# Substitutions in a minibinder against a DUF985 domain-containing protein

The starting design is an 82-residue helical minibinder: NEERKEAFRAEIQELVVELMELGSDVHRARDEIKKLEKEGKKGNEKKIKELREMIKELEEIMEELEEELEEVRAELQEAKKQ

Its target is a DUF985 domain-containing protein: MKDANYFIEKLDMIAHPEGGYYKEGFISAENITDSDLTTTFEDKRILWTSIYFLLRNGEVSNFHRLKSDEMWYYHSGSPLTIYMITPEGELITEQLGLAIEKGEKPQVLVPKNYIFGSAMNNKGYALVGCMVSPGFEFRDFELFERDTLLNLYPKYKETIEKLTRV

Structure prediction before any mutation:
């Protein structure tokens, strides 16, 4: 039986500052510019990037936002919850996993400009793939402080406290 | 050789942390600019200009760190070939 340490070691994953572990995957050889996009990036961007991401029991991926869509793909382990706050301020959750009959989905879209994070539903680990298009760049990455989100969305206090650092 | 690879991994982690913090600083500065623009002209133009200059400087630092990150990642991959 495979566990989290197996994947961390065999995939040579590195701890991520926002939580969990990651490994750089594939990067498109193509670039794209703003001409056909609804989002202004100002510079050329890689068409897409992908990573492995892993979360262990008790770990979370804290609330953050990107300017690109991000696809999440289940690979192994326990299911996890993806939490999203829409630009309109609505909290949405999706379950990433294989139990279709329980409403879990093997892949989930996080649309651009959504605030999102994730946490484990059960004990164990989750190994997933994350693809970002246009590709990830650090200048698009926006990490949120707890007080900022509590002021904006006080009715989601419990979720915000779970997915932010003090 | 394992010690070398661990050193590269630690360096990658430190660079990623710094890049994420700088990215957050850029976004906070952009939000402050939007807030000041919405308020109108209470002498905000000088503060907005200062924030734009700060953003430019932060993004230049980030570009240098991204290049360093790519170099360290390449060094880690070379170490794995042993």

All structures and binding outcomes here are computed predictions, not measurements.

The binder's first helix lays Ile12, Val16, Leu19 and Met20 across a nonpolar surface that includes target Ile14, Pro17, Phe138 and Phe141. Further along, binder His27 hydrogen-bonds to the target backbone. From the second helix, Met62, Glu66 and Leu69 gather around target Phe138. Salt bridges flank this core, linking the binder to target Asp12, Glu24 and Glu145.

Below, residues belong to the binder unless identified as the target's.

## 1. His27Lys and Glu66Leu

Problem: If we make His27Lys and Glu66Leu, do we lose affinity?

Solution: Yes, predicted affinity falls. Lys27 gains a salt bridge to target Glu142, but gives up histidine's hydrogen bonds to the backbone of target Arg139 and Asp140 and sits near the positive target Arg65. Leu66 still rests against target Phe138. Position 27 is the likelier cause, although the pairing leaves this open.

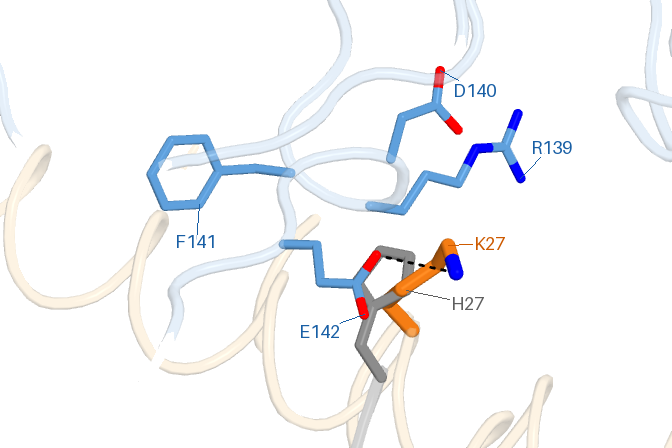
His27Lys, with the old side chain gray, the new one orange, and target Arg139, Asp140, Phe141 and Glu142 blue. Dashes in these pictures mark polar contacts in a single prediction; a bond that most other predictions lack is treated as absent in the text.

## 2. Arg9Tyr and Arg73Lys

Problem: Do Arg9Tyr and Arg73Lys make this a weaker binder?

Solution: No, predicted binding is about the same, and neither is kept. Tyr9 still touches target Ile14 but cannot form arginine's salt bridge to target Asp12. Lys73 preserves the charge pairing with target Glu24 while losing a hydrogen bond to target Tyr22. The lost interactions appear dispensable here.

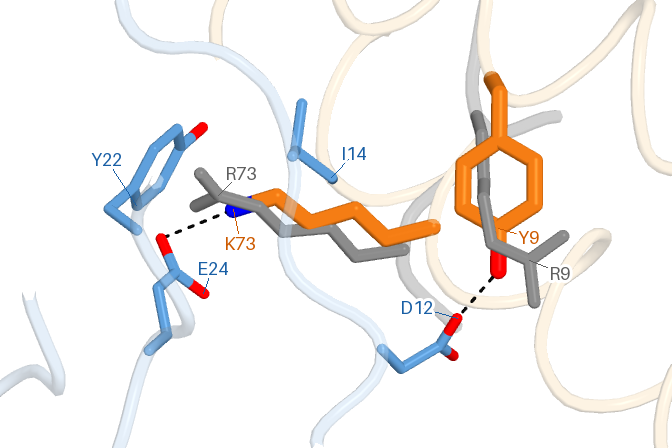
Arg9Tyr and Arg73Lys with target Asp12, Ile14, Tyr22 and Glu24.

## 3. Leu19Ile and His27Gln

Problem: Compare the Leu19Ile, His27Gln mutant with the current lead: which binds more tightly?

Solution: The current lead is predicted to. Gln27 holds the backbone of target Arg139 but no longer hydrogen-bonds to target Asp140. Ile19 stays on target Phe138, while Val16 leaves it. New contacts, including a salt bridge from Asp31 to target Arg65, apparently fail to compensate.

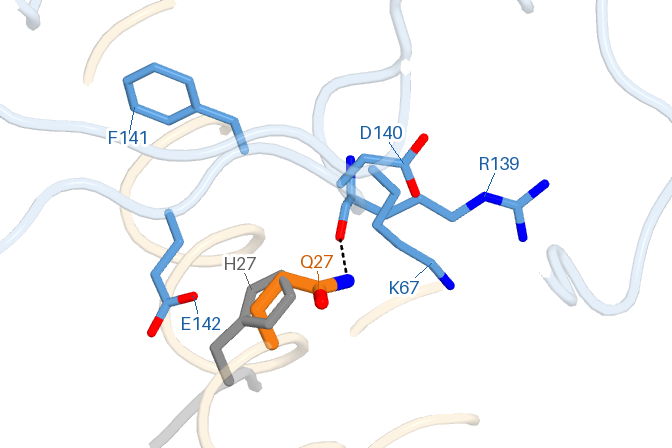
His27Gln with target Lys67, Arg139, Asp140 and Glu142.

## 4. Lys49Ala and Glu70Ala

Problem: What's the binding verdict on Lys49Ala with Glu70Ala?

Solution: Indifferent: no real change is predicted, so the current lead stays. Neither second-helix position has a lasting contact with the target before or after, which probably explains why trimming these charged side chains matters so little.

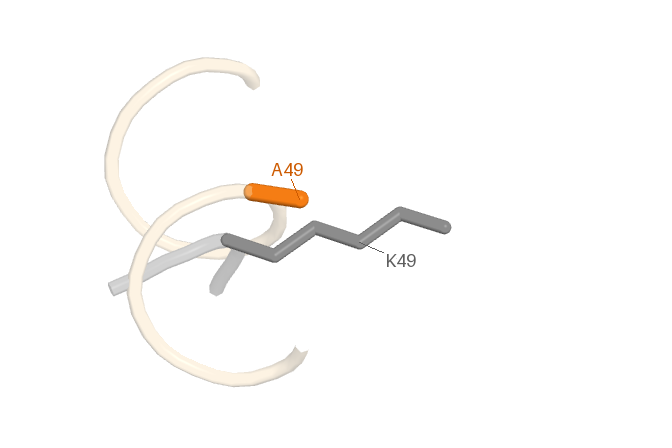
Lys49Ala, with no target residue near enough to draw.

## 5. Leu19Ile and Ser24Val

Problem: How does the Leu19Ile, Ser24Val mutant compare with the current lead in affinity?

Solution: It falls far short in the prediction. Leu19 originally lies against target Phe138, and Ser24 grazes target Phe141 and Leu143. The mutant cannot be placed reliably on the target, so there are no new contacts to explain the drop.

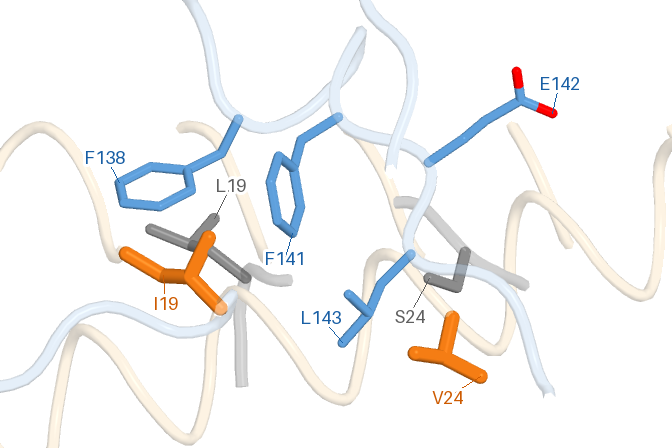
Leu19Ile and Ser24Val with target Phe138, Phe141, Glu142 and Leu143.

## 6. Leu19Ile and His27Met

Problem: If we make Leu19Ile and His27Met, do we lose affinity?

Solution: Yes, computed affinity falls. Met27 lies against target Lys67, Asp140 and Glu142, but its side chain cannot donate histidine's hydrogen bonds to the target backbone. Packing seems a poor replacement, though Ile19, still touching target Phe138, may share the blame.

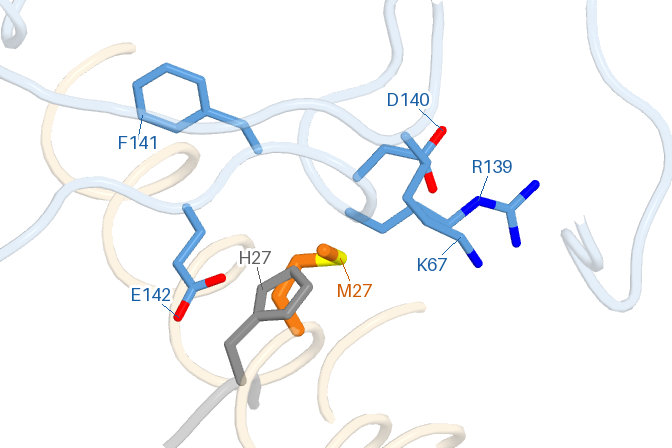
His27Met with target Lys67, Arg139, Asp140 and Glu142.

## 7. Val16Phe and Lys80Asn

Problem: Do Val16Phe and Lys80Asn weaken binding?

Solution: No, modelled binding is essentially unchanged, and the starting design remains the current lead. Phe16 adds target His16 and Tyr22 to valine's contacts, while Met20 loses target His16. Asn80 trades a salt bridge with target Asp12 for a hydrogen bond. These effects may cancel, or each may be small.

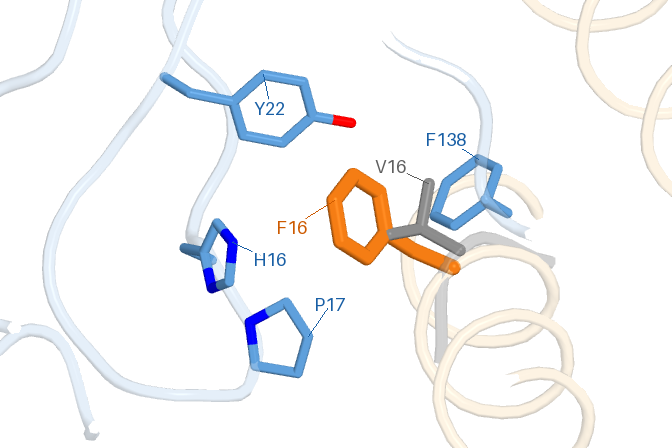
Val16Phe with target His16, Pro17, Tyr22 and Phe138.

## 8. Met20Phe and Arg30Lys

Problem: Which binds more tightly, the Met20Phe, Arg30Lys mutant or the current lead?

Solution: The mutant is predicted to, and it becomes the current lead. Phe20 keeps methionine's contacts with target His16, Pro17, Phe138 and Phe141, and exchanges target Glu18 for target Phe136. A rigid ring plausibly suits this aromatic patch. Lys30 only brushes target Glu42, where arginine had no steady partner, so Phe20 is the likelier contributor, though it is not tested alone.

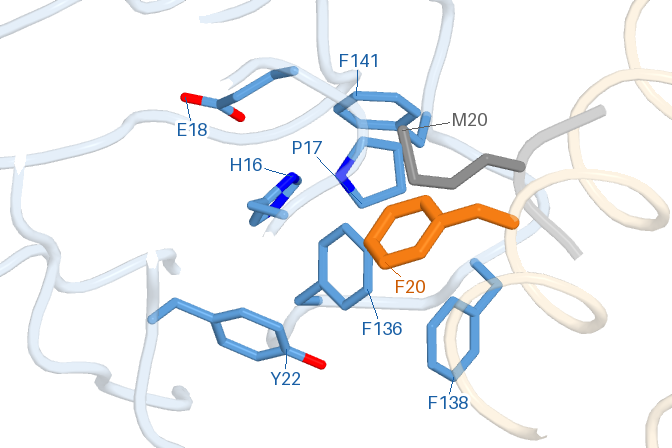
Met20Phe with target His16, Pro17, Phe136, Phe138 and Phe141.

## 9. Gln13Leu and Asp25Ile

Problem: What's the binding verdict on Gln13Leu with Asp25Ile?

Solution: Unfavorable: predicted binding is far weaker. In the current lead, Gln13 hydrogen-bonds to the backbone of target Ala15. Leucine has no side-chain amide and settles against target Ile14 instead. Position 25 stays off the target, so the lost bond is the more visible explanation.

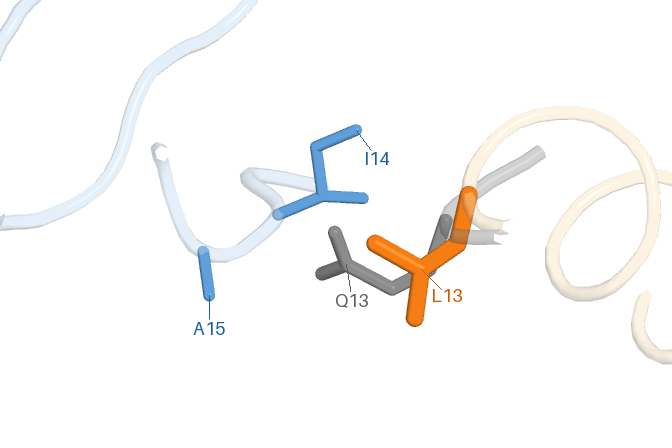
Gln13Leu with target Ile14 and Ala15.

## 10. Gln13Leu and Met62Ile

Problem: How does the affinity of the Gln13Leu, Met62Ile mutant compare with the current lead's?

Solution: Its computed affinity is much lower. Leu13 again lacks the bond to target Ala15, which it now scarcely reaches. Ile62 touches target Arg139, whereas methionine lay on target Phe138. Large losses with different partners cast suspicion on Gln13Leu without isolating it.

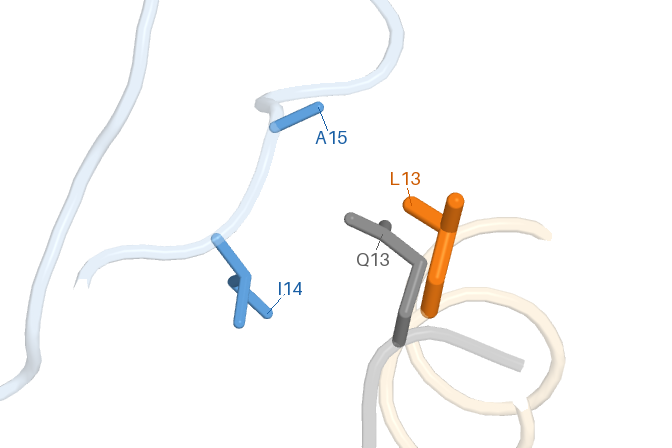
Gln13Leu beside target Ile14 and Ala15.

## 11. Arg9Gly and Leu19Tyr

Problem: If we make Arg9Gly and Leu19Tyr, do we lose affinity?

Solution: Yes, predicted affinity falls sharply. No dependable bound arrangement emerges, so any explanation is tentative. Glycine cannot form Arg9's salt bridge to target Asp12, but the Arg9Tyr mutant tolerated that loss. Glycine may instead loosen the helix, or tyrosine may be too bulky for leucine's place against target Phe138.

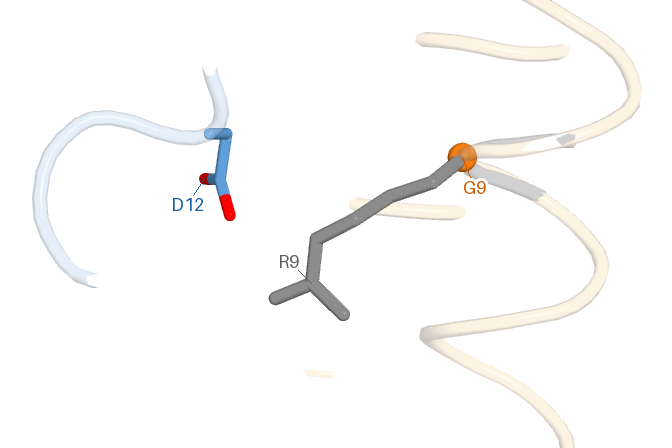
Arg9Gly with target Asp12, the mutant overlaid on the current lead's pose.

## 12. Ser24Thr and His27Asn

Problem: Do Ser24Thr and His27Asn make this a weaker binder?

Solution: No, it is predicted to be a far stronger one, and both substitutions join the current lead. Where Ser24 had no lasting contact, Thr24 forms a backbone-to-backbone hydrogen bond with target Phe141 and also bonds to the backbone of target Leu143. His27 had come to hydrogen-bond with target Glu142, whereas Asn27 engages the backbone of target Arg139 and Phe141.

Nearby, Arg28 gains a hydrogen bond to the backbone of target Leu143, and Asp31 pairs with target Arg65. Together, the compact polar side chains seem to seat the helix against this loop's exposed peptide groups.

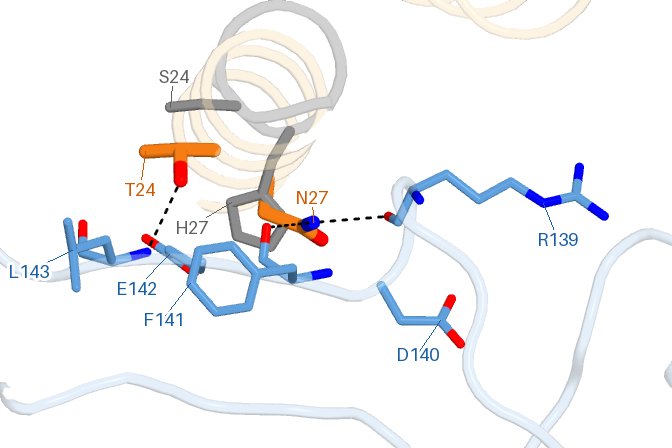
Ser24Thr and His27Asn with target Arg139 through Leu143.

## 13. Met62Tyr and Arg73Asn

Problem: Compare the Met62Tyr, Arg73Asn mutant with the current lead: which binds more tightly?

Solution: The current lead, by a wide predicted margin. Tyr62 keeps methionine's packing on target Phe138 and Arg139 and adds hydrogen bonds to their backbone. However, short, neutral Asn73 loses the salt bridge to target Glu24, and Thr24 and Asn27 lose bonds to the target loop. A local gain may come at the expense of the wider fit.

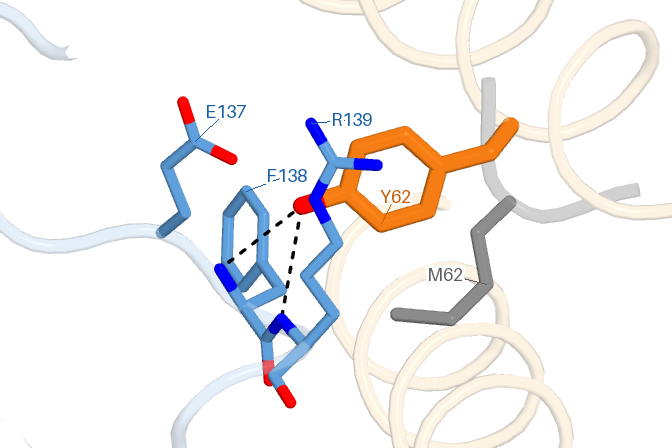
Met62Tyr with target Glu137, Phe138 and Arg139.

## 14. Asn27Tyr and Arg28Met

Problem: What's the binding verdict on Asn27Tyr with Arg28Met?

Solution: Unfavorable: modelled binding is much weaker. Tyr27 hydrogen-bonds to target Glu142 in place of the backbone that asparagine held. Met28 loses arginine's bond to target Leu143 and its salt bridge to target Glu145. Thr24's hydrogen bonds and Asp31's salt bridge also vanish, suggesting that these polar contacts depend on one another.

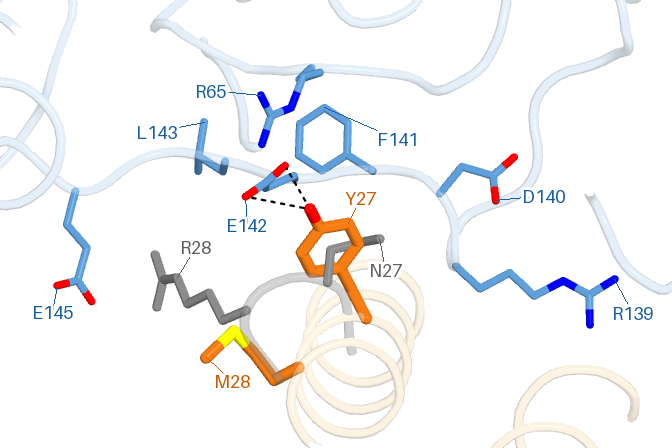
Asn27Tyr and Arg28Met with target Arg65, Arg139 through Leu143, and Glu145.

## 15. Leu19Ile and Phe20Met

Problem: How does the Leu19Ile, Phe20Met mutant measure up to the current lead in affinity?

Solution: It is predicted to fall far short. Met20 touches target Pro17, Phe141 and Leu143, but misses the ring's contacts with target His16, Phe136 and Phe138. Gln13 also loses its bond to target Ala15. This supports a ring at position 20, although Ile19, still on target Phe138, has appeared only in mutants predicted to bind more weakly.

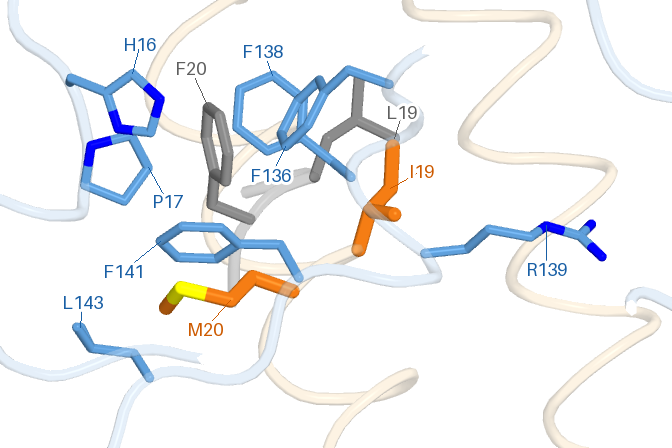
Leu19Ile and Phe20Met with target His16, Pro17, Phe136, Phe138, Phe141 and Leu143.

## 16. Arg9Val and Gly23Val

Problem: If we make Arg9Val and Gly23Val, do we lose affinity?

Solution: Yes, expected affinity drops steeply. Val9 loses the salt bridge to target Asp12. Gly23 only skims the target, whereas Val23 presses on target Phe138 and Phe141. The binder shifts, and Thr24 and Asn27 lose hydrogen bonds to the target backbone. Glycine's lack of a side chain may be what lets the helix approach closely.

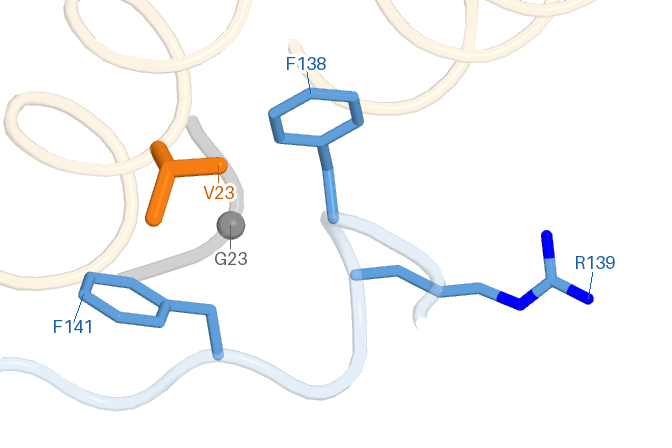
Gly23Val with target Phe138, Arg139 and Phe141.

## What this target wants from a binder

The best design is mutant 12, which carries Met20Phe, Ser24Thr, His27Asn and Arg30Lys and is predicted to bind far better than the starting design.

Its sequence is: NEERKEAFRAEIQELVVELFELGTDVNRAKDEIKKLEKEGKKGNEKKIKELREMIKELEEIMEELEEELEEVRAELQEAKKQ

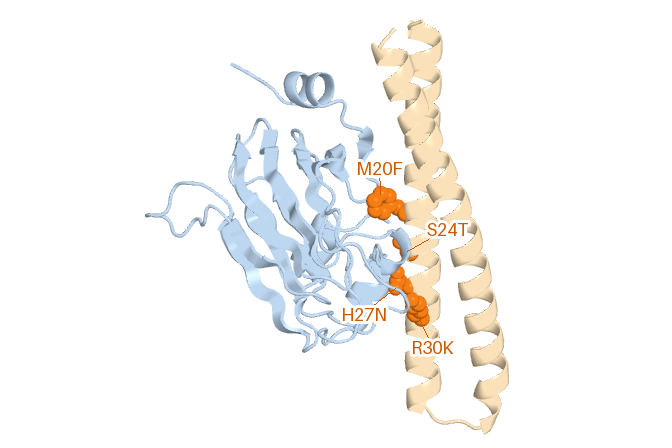
The final complex, with the target pale blue, the binder pale orange, and side chains that differ from the start as orange spheres.

The predictions favor a nonpolar center, with aromatic Phe20 against target Phe136, Phe138 and Phe141, and with Leu19 and Met62 flanking target Phe138. Beside it, they favor hydrogen bonds to the target backbone: Gln13 to target Ala15, and compact, polar Thr24 and Asn27 to the stretch from target Arg139 to Leu143. Complementary charges complete the interface, pairing Arg28 with target Glu145, Asp31 with target Arg65, and a positive residue at 73 with target Glu24.

Binder positions 49 and 70 appear tolerant, as do 16 and 80 for the pair tried. The predictions discourage replacing Leu19, adding bulk at Gly23, placing nonpolar side chains at 13, 24 or 28, and using long or bulky ones at 27. Because the substitutions come in pairs, each single-position preference remains an inference.